# Antibody substitutions at a helical surface of cytochrome c

The target is a cytochrome c from Campylobacterota, or possibly one domain of it. The site considered here is a mostly helical surface with adjoining loop residues.

Target sequence: MKKIICAIFFGTCLLSTSLYASTVKGKIFYAQYLKPVCGFNGEVMGKKHTVSEWKTFYDNNQLSLAIKALCPNAPLMTTEKDLTNLYHFLSSFASDSGNVPSCN

The binder is an antibody Fv with a heavy chain (HC) and a light chain (LC).

Starting sequences: VH: EVQLVQSGAEVKKPGSSVKVSCKASGGTFRKGDISWVRQAPGQGLEWMGVIVPILGATDYAQKFQGRVTITADESTSTAYMELSSLRSEDTAVYYCAREEWGDDGVLVTYWGQGTLVTVSS VL: NFMLTQPHSVSESPGKTVTISCTRSSGSIDSAKVQWYQQRPGSAPTTVIYRDSERPSGVPDRFSGSIDSSSNSASLTISGLKTEDEADYYCQSYGTSRNNVVFGGGTKLTVL

Predicted structure:
Amino acid sequence: MKKIICAIFFGTCLLSTSLYASTVKGKIFYAQYLKPVCGFNGEVMGKKHTVSEWKTFYDNNQLSLAIKALCPNAPLMTTEKDLTNLYHFLSSFASDSGNVPSCN
Amino acid sequence: EVQLVQSGAEVKKPGSSVKVSCKASGGTFRKGDISWVRQAPGQGLEWMGVIVPILGATDYAQKFQGRVTITADESTSTAYMELSSLRSEDTAVYYCAREEWGDDGVLVTYWGQGTLVTVSS
Amino acid sequence: NFMLTQPHSVSESPGKTVTISCTRSSGSIDSAKVQWYQQRPGSAPTTVIYRDSERPSGVPDRFSGSIDSSSNSASLTISGLKTEDEADYYCQSYGTSRNNVVFGGGTKLTVL
Repeated sequence: MKKIICAIFFGTCLLSTSLYASTVKGKIFYAQYLKPVCGFNGEVMGKKHTVSEWKTFYDNNQLSLAIKALCPNAPLMTTEKDLTNLYHFLSSFASDSGNVPSCN
Repeated sequence: EVQLVQSGAEVKKPGSSVKVSCKASGGTFRKGDISWVRQAPGQGLEWMGVIVPILGATDYAQKFQGRVTITADESTSTAYMELSSLRSEDTAVYYCAREEWGDDGVLVTYWGQGTLVTVSS
Repeated sequence: NFMLTQPHSVSESPGKTVTISCTRSSGSIDSAKVQWYQQRPGSAPTTVIYRDSERPSGVPDRFSGSIDSSSNSASLTISGLKTEDEADYYCQSYGTSRNNVVFGGGTKLTVL
């Protein structure tokens, strides 16, 4: 019981910490470059779409267009890393996501 | 299943404009995007731009920026592409292409039958 | 921005297997999904593969798509070739910004 839970939890936590790190980087990027020109935090933006909608925008490289539709003054986002981090952050606050998972 | 029906062939003079329609049936109009793609005689496929109805937004290829306008009417499930300042090199078959979206992201793309636009003096 | 490079033509005999390559010039092939379209002469394109390897309903399982990250390429493989497979084939992927959609130059498949 303990070993199986620890092994699964440890593996899940390692995968979750990689996604969590990307989500945190996305939040920092939003706060630094988007919040000043949009006037609202990223949680508000994230709730405008479902998880499936954010995923579709990301997969189609339409994430910048989706952000610009909600925030016309958003700067161009040209690096894949920034777009990936923003995707994980925004989708974590999607309308159907509930709360950001925590591995405490 | 999605079907796309485009307006008929057109013959245009240089310097004029053309507007091609693309009516979608089946599916949910807001759950997808519509791209316009052209094919000059004997050539490959060239992306012109996209409209994303759920976003109320468009994006255009740089080559066509300033000459192309893509619009949609959700009440009729119809997209439009207007190309202005026509030149002979704009002679092509113009396609609309509808990318359907599902719960797990993108699904298949469906194509209209094509609209031949001939630009001649 | 980037290009998708395909061979201009390929040919093979009925019943055999052919593979059409699609090499991305810059950025990772893994950064976006790849679609494959078949276009018979005088007809509109139709989708034979989407999302790298998925087949639409009605497309035979002898059509398959794959990604090779090490060569930065996608491939369309058609096994058990039939004369009806003779067509032009286009790969397509996405850019990161303004030019969202990129097509390969196309490959003419001849079934001898």

Every structure here is a computed model, and every outcome is predicted from those models rather than measured. Residues labelled HC or LC belong to the binder, and all others to the target. Numbering is sequential along each chain and follows no antibody scheme. Each round is compared with the template, the best design so far.

## The CDR loops of both chains

Round 1. The starting design has no reliable modelled pose, so its contacts are unknown. With tyrosine in place of HC Leu55 (CDR-H2) and leucine in place of LC Tyr94 (CDR-L3), how well does it bind?

Prediction: Probably less well than before. The variant also lacks a reliable pose, so contacts cannot explain the drop. The template stays.

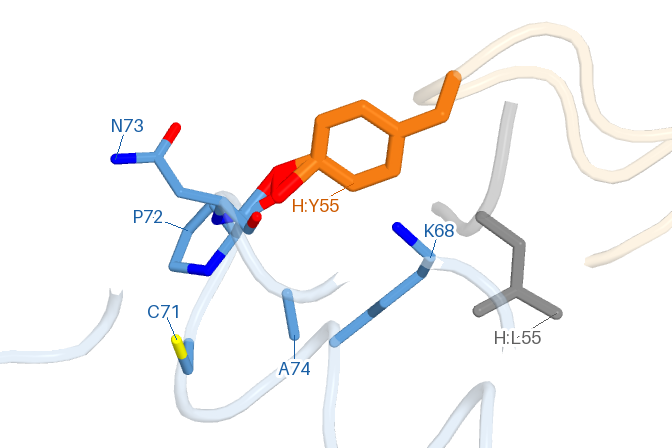
Tyrosine in place of HC Leu55 is overlaid near Lys68, Cys71, Pro72, Asn73 and Ala74, with the old side chain gray, the new one orange and target residues blue. Only one of the repeated predictions is pictured each time, with dashes for its possible hydrogen bonds; only those that persist from model to model count as bonds in the text.

Round 2. I am considering a variant with serine in place of HC Val106 (CDR-H3), whose contacts are likewise unknown. Does it bind better or worse than the template?

Prediction: Far better in the model, and it becomes the template. The binder now settles into a defined pose, yet the serine makes no lasting target contact. The benefit may be indirect, perhaps through the shape of the loop.

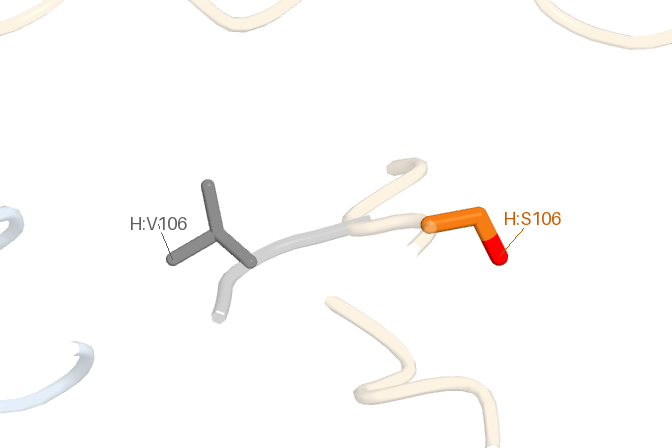
Serine in place of HC Val106 is overlaid, with no target residue near enough to draw.

Round 3. LC Arg51 (CDR-L2) forms a salt bridge with Asp59 and lies near the positively charged Lys55. Leucine in its place: keep or toss?

Prediction: Keep; predicted binding improves, and leucine joins the template. It rests against Asp59. Relief from repulsion by Lys55, together with this packing, may outweigh the lost salt bridge.

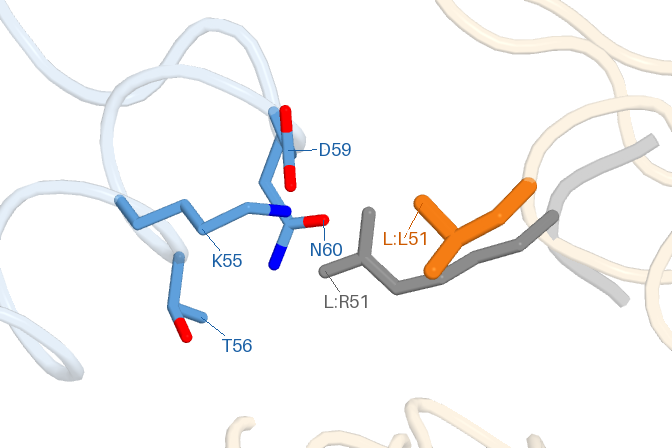
Leucine in place of LC Arg51 is shown with Lys55, Thr56, Asp59 and Asn60.

Round 4. LC Asn100 (CDR-L3) only grazes Asn61. With tryptophan in its place, how well does the antibody bind?

Prediction: Probably far less well, so the template stands. The variant cannot be placed reliably on the target. The bulky indole ring may not fit where the small amide does.

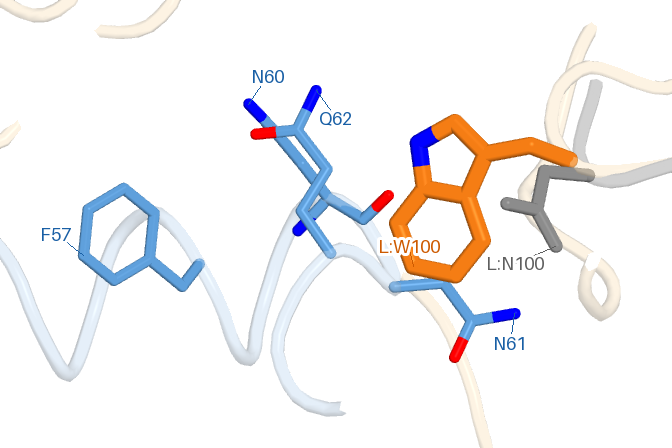
Tryptophan in place of LC Asn100 is overlaid near Phe57, Asn60, Asn61 and Gln62.

## Around the target's Asn60

Round 5. HC Glu99 (CDR-H3) hydrogen-bonds to Asn60, and LC Leu51 lies against Asp59. Would a variant with leucine in place of HC Glu99 and asparagine in place of LC Leu51 bind better or worse?

Prediction: Worse; computed binding drops sharply, and neither is kept. HC Leu99 only brushes Asn60, having no polar side-chain atoms to bond with it, and LC Asn51 makes no stable contact. Either loss could be responsible.

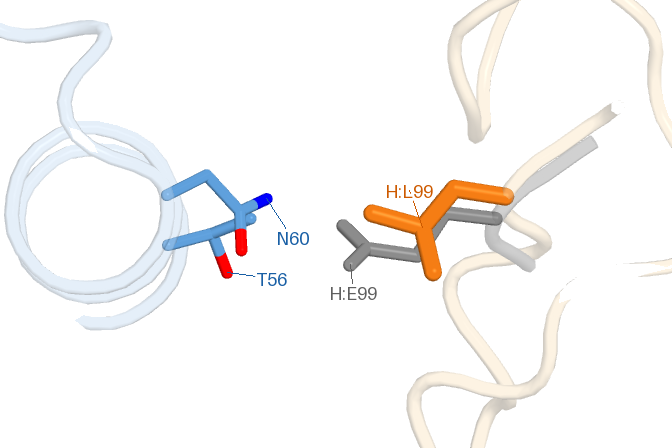
Leucine in place of HC Glu99 is shown with Thr56 and Asn60.

Round 6. HC Leu107 (CDR-H3) lightly touches Thr56, Asp59 and Asn60, while LC Ser97 (CDR-L3) sits against Thr78. Glycine in place of HC Leu107, with alanine in place of LC Ser97: keep or toss?

Prediction: Toss; expected binding is much weaker, and the pose becomes uncertain. Glycine can loosen a loop and alanine removes a hydroxyl, but this round cannot separate their effects.

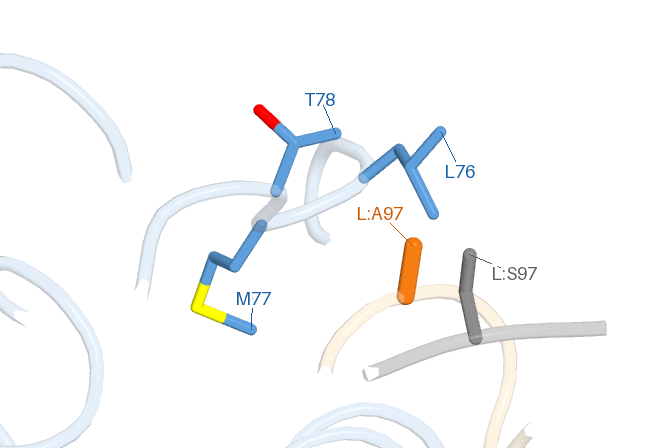
Alanine in place of LC Ser97 is shown with Leu76, Met77 and Thr78.

Round 7. HC Trp101 (CDR-H3) packs against Thr56 and Phe57, and LC Lys33 (CDR-L1) against Asp59. With serine in place of HC Trp101 and phenylalanine in place of LC Lys33, how does binding fare?

Prediction: Probably far worse, and both are dropped. No dependable pose emerges. Losing a broad aromatic surface beside Phe57 could hurt, as could losing a positive charge beside Asp59.

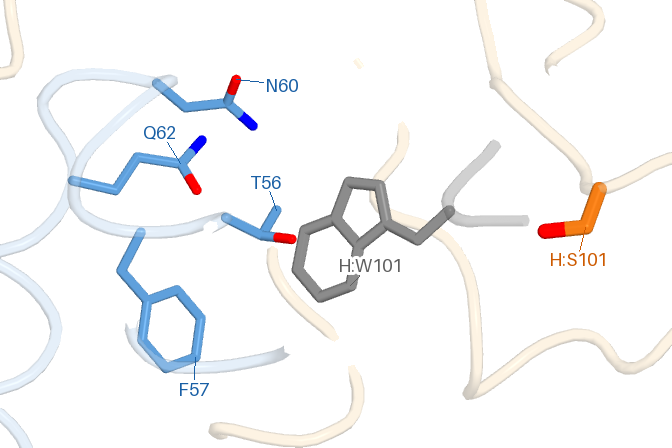
Serine in place of HC Trp101 is overlaid near Thr56, Phe57, Asn60 and Gln62.

Round 8. LC Tyr94 hydrogen-bonds to Asn60 and lies against both Asn60 and Asn61. If I order isoleucine in its place, should I expect better or worse binding?

Prediction: Much worse in the model, with no settled pose, so tyrosine stays. Isoleucine offers neither a flat ring nor a hydroxyl, features that probably suit these asparagine amides.

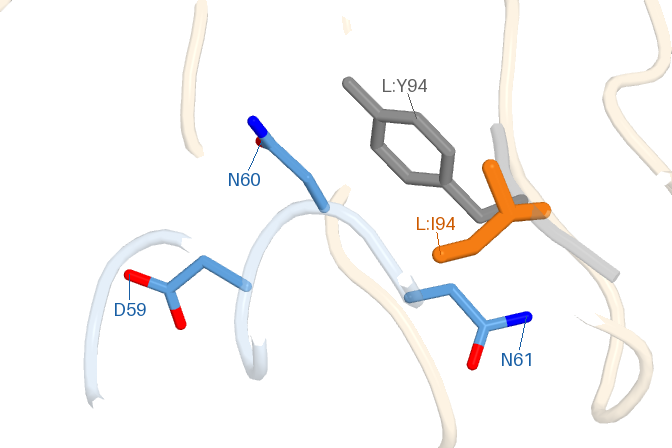
Isoleucine in place of LC Tyr94 is overlaid near Asp59, Asn60 and Asn61.

Round 9. HC Asp33 (CDR-H1) hydrogen-bonds to Gln62, as HC Glu99 does to Asn60. Serine in place of HC Asp33, with threonine in place of HC Glu99: keep or toss?

Prediction: Toss; modelled binding worsens. Serine retains the bond to Gln62, but threonine hardly reaches Asn60. Elsewhere, HC Val52 now packs against Gln62 and LC Arg24 forms a salt bridge with Glu80. The lost bond to Asn60 may outweigh these gains, although neither substitution is tested alone.

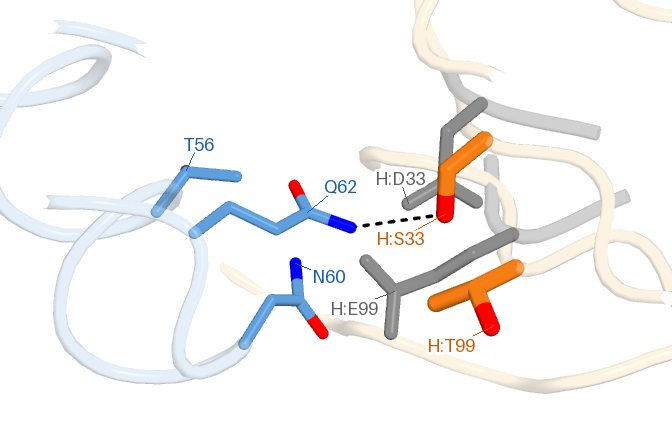
Serine in place of HC Asp33 and threonine in place of HC Glu99 are shown with Thr56, Asn60 and Gln62.

## Beside the target's Asp59

Round 10. LC Leu51 rests against Asp59. With histidine in its place, how well does the antibody bind?

Prediction: Probably less well, so leucine remains. Histidine also packs against Asp59, so the contacts do not explain the difference. An aliphatic side chain may fit here better than a polar ring.

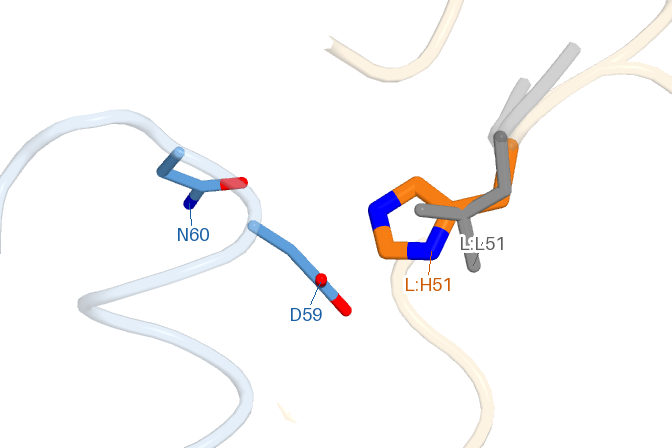
Histidine in place of LC Leu51 is shown with Asp59 and Asn60.

Round 11. I am weighing valine in place of HC Leu107, which skims Thr56, Asp59 and Asn60. Is it better or worse than the template?

Prediction: Worse; predicted binding falls, and valine is set aside. It grazes only Thr56, and LC Leu51 loses its packing against Asp59. Branching close to the backbone may shift the loop and its neighbours.

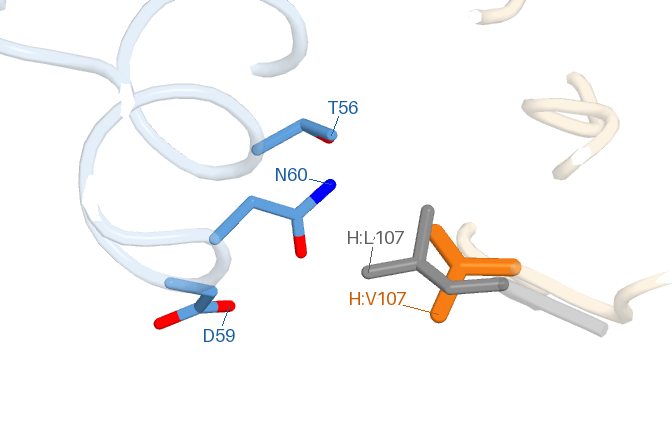
Valine in place of HC Leu107 is shown with Thr56, Asp59 and Asn60.

Round 12. Aspartate in place of HC Leu107, which has those same light contacts: keep or toss?

Prediction: Toss; computed binding falls steeply, and no trustworthy pose remains. A carboxylate here may be repelled by Asp59 or be costly to shield from water.

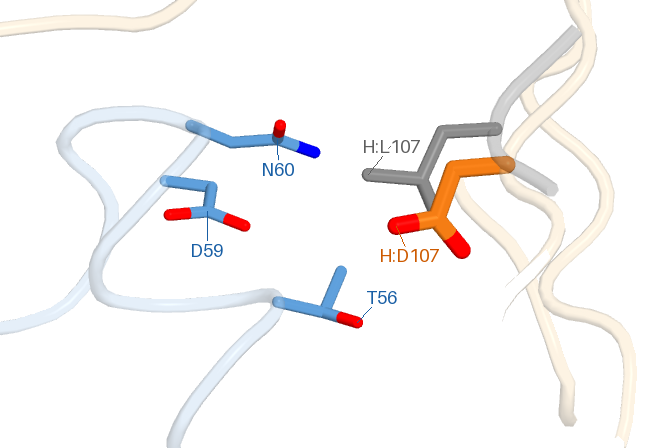
Aspartate in place of HC Leu107 is shown with Thr56, Asp59 and Asn60.

## CDR-L3 and CDR-L1

Round 13. LC Gly95 (CDR-L3) makes a backbone hydrogen bond to Asn61. With threonine in its place, how well does the antibody bind?

Prediction: Probably about as well as before, and the template keeps glycine. The bond survives, as it needs no side chain. LC Ser31 and LC Thr96 gain backbone hydrogen bonds to Asn61, and LC Arg98 bonds to the backbone of Asn60, but LC Leu51 no longer packs against Asp59. These changes may cancel out.

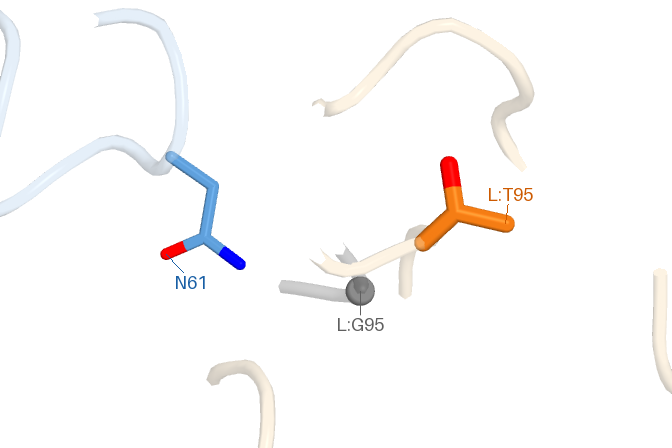
Threonine in place of LC Gly95 is shown with Asn61.

Round 14. HC Glu99 hydrogen-bonds to Asn60, while LC Ala32 (CDR-L1) has no consistent target contact. Would a variant with glutamine in place of HC Glu99 and arginine in place of LC Ala32 bind better or worse?

Prediction: Better; expected binding improves, and both enter the template. Glutamine preserves the bond to Asn60. Arginine lies along Asn61, hydrogen-bonds to it and forms a salt bridge with Glu80, against which LC Thr96 now packs. The new contacts may help, as may shedding a negative charge near an acidic surface, but the credit cannot be divided.

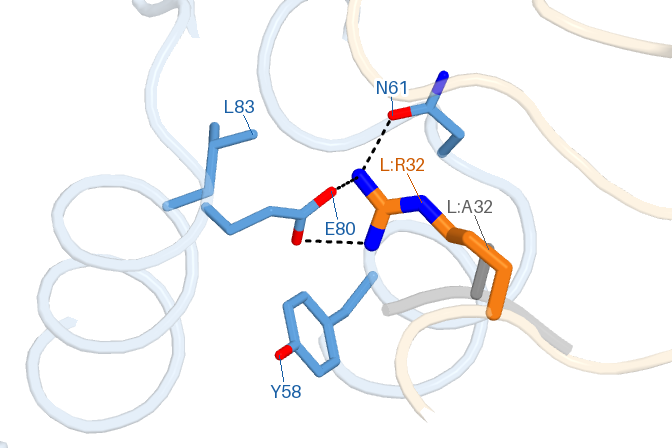
Arginine in place of LC Ala32 is shown with Tyr58, Asn61, Glu80 and Leu83.

## The heavy-chain loops

Round 15. HC Asp33 hydrogen-bonds to Gln62. Tyrosine in its place: keep or toss?

Prediction: Toss; modelled binding is far weaker, and the pose is no longer well defined. The large ring probably crowds a spot where short polar side chains, aspartate or serine, can bond to Gln62.

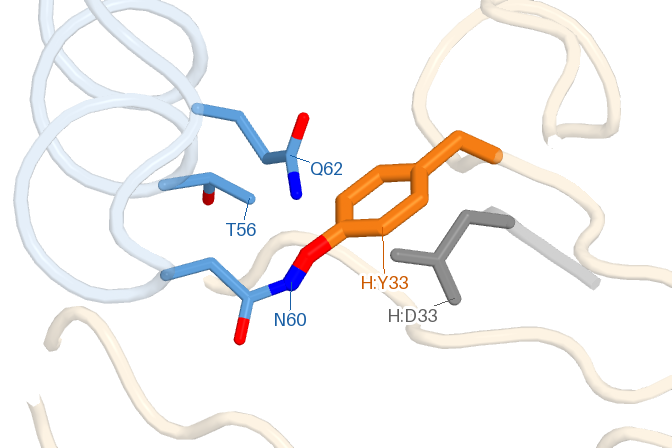
Tyrosine in place of HC Asp33 is shown with Thr56, Asn60 and Gln62.

Round 16. HC Leu107 now brushes Thr56 and Asn60. With glycine in its place as the only substitution, how well does the antibody bind?

Prediction: Probably about as well as before, and the template is unchanged. Glycine makes no lasting contact, but HC Ser106 gains a backbone hydrogen bond to Thr56 and a hydrogen bond to Asn60, while HC Leu55 reaches Ala69. These gains may compensate. The result casts suspicion on the alanine in round 6, although the template differs between the rounds.

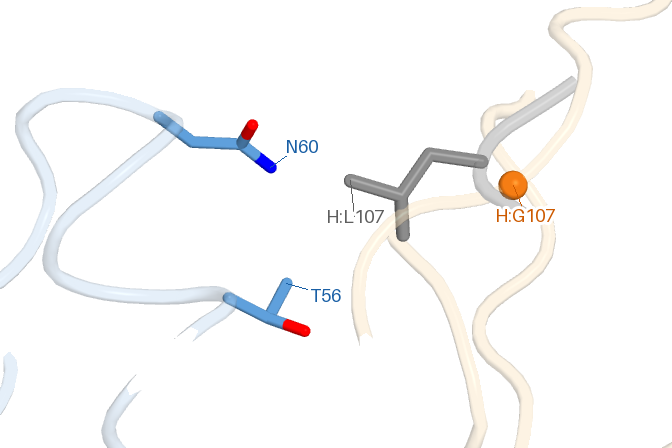
Glycine in place of HC Leu107 is shown with Thr56 and Asn60.

Round 17. HC Leu55 nestles against Phe57, Leu65 and Ala66, and HC Trp101 against Thr56 and Phe57. I could order threonine in place of HC Leu55 with tyrosine in place of HC Trp101. Does that bind better or worse?

Prediction: Worse; predicted binding drops greatly, and neither is carried forward. The variant has no reliable pose. Both replacements are smaller and more polar, so they may cover the hydrophobic patch around Phe57 poorly. Their separate effects are unknown.

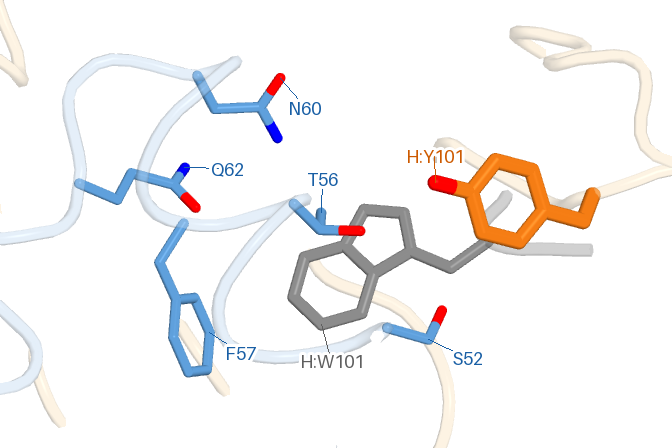
Tyrosine in place of HC Trp101 is overlaid near Ser52, Thr56, Phe57, Asn60 and Gln62.

## The whole interface

The best design overall comes from round 14. It carries glutamine in place of HC Glu99, serine in place of HC Val106, arginine in place of LC Ala32 and leucine in place of LC Arg51. It is predicted to bind far better than the start, with a confidently modelled interface.

Final sequences: VH: EVQLVQSGAEVKKPGSSVKVSCKASGGTFRKGDISWVRQAPGQGLEWMGVIVPILGATDYAQKFQGRVTITADESTSTAYMELSSLRSEDTAVYYCARQEWGDDGSLVTYWGQGTLVTVSS VL: NFMLTQPHSVSESPGKTVTISCTRSSGSIDSRKVQWYQQRPGSAPTTVIYLDSERPSGVPDRFSGSIDSSSNSASLTISGLKTEDEADYYCQSYGTSRNNVVFGGGTKLTVL

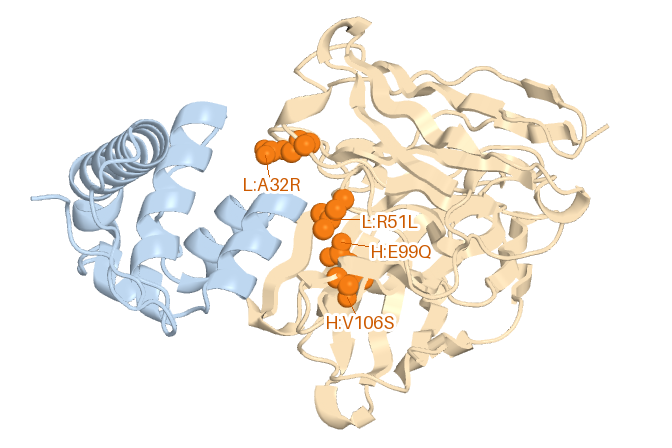
The final complex shows the target in pale blue and the binder in pale orange, with side chains that differ from the start as orange spheres.

The predictions favor hydrophobic cover around the target's Phe57 and Leu65. HC Trp101 lies against Thr56 and Phe57, HC Ile54 against Glu53 and Phe57, HC Leu55 against Phe57, Leu65 and Ala66, and HC Ala57 against Leu65.

Along the neighbouring polar stretch, they favor partners of suitable reach: short HC Asp33 for Gln62, longer HC Gln99 for Asn60, and aromatic LC Tyr94 across Asn60 and Asn61. The backbone of LC Gly95 bonds to Asn61, and LC Thr96 meets Glu80. The long, positive LC Arg32 spans both of those target residues, though its benefit is seen only alongside HC Gln99. Serine is preferred to valine at HC position 106, and leucine to arginine or histidine at LC position 51.

The predictions disfavor bulky rings at HC position 33 and LC position 100, isoleucine at LC position 94, and aspartate or valine at HC position 107, where glycine can be tolerated. Paired substitutions also argue, less directly, against giving up the hydrogen bond at HC position 99 or shrinking the side chains that cover Phe57.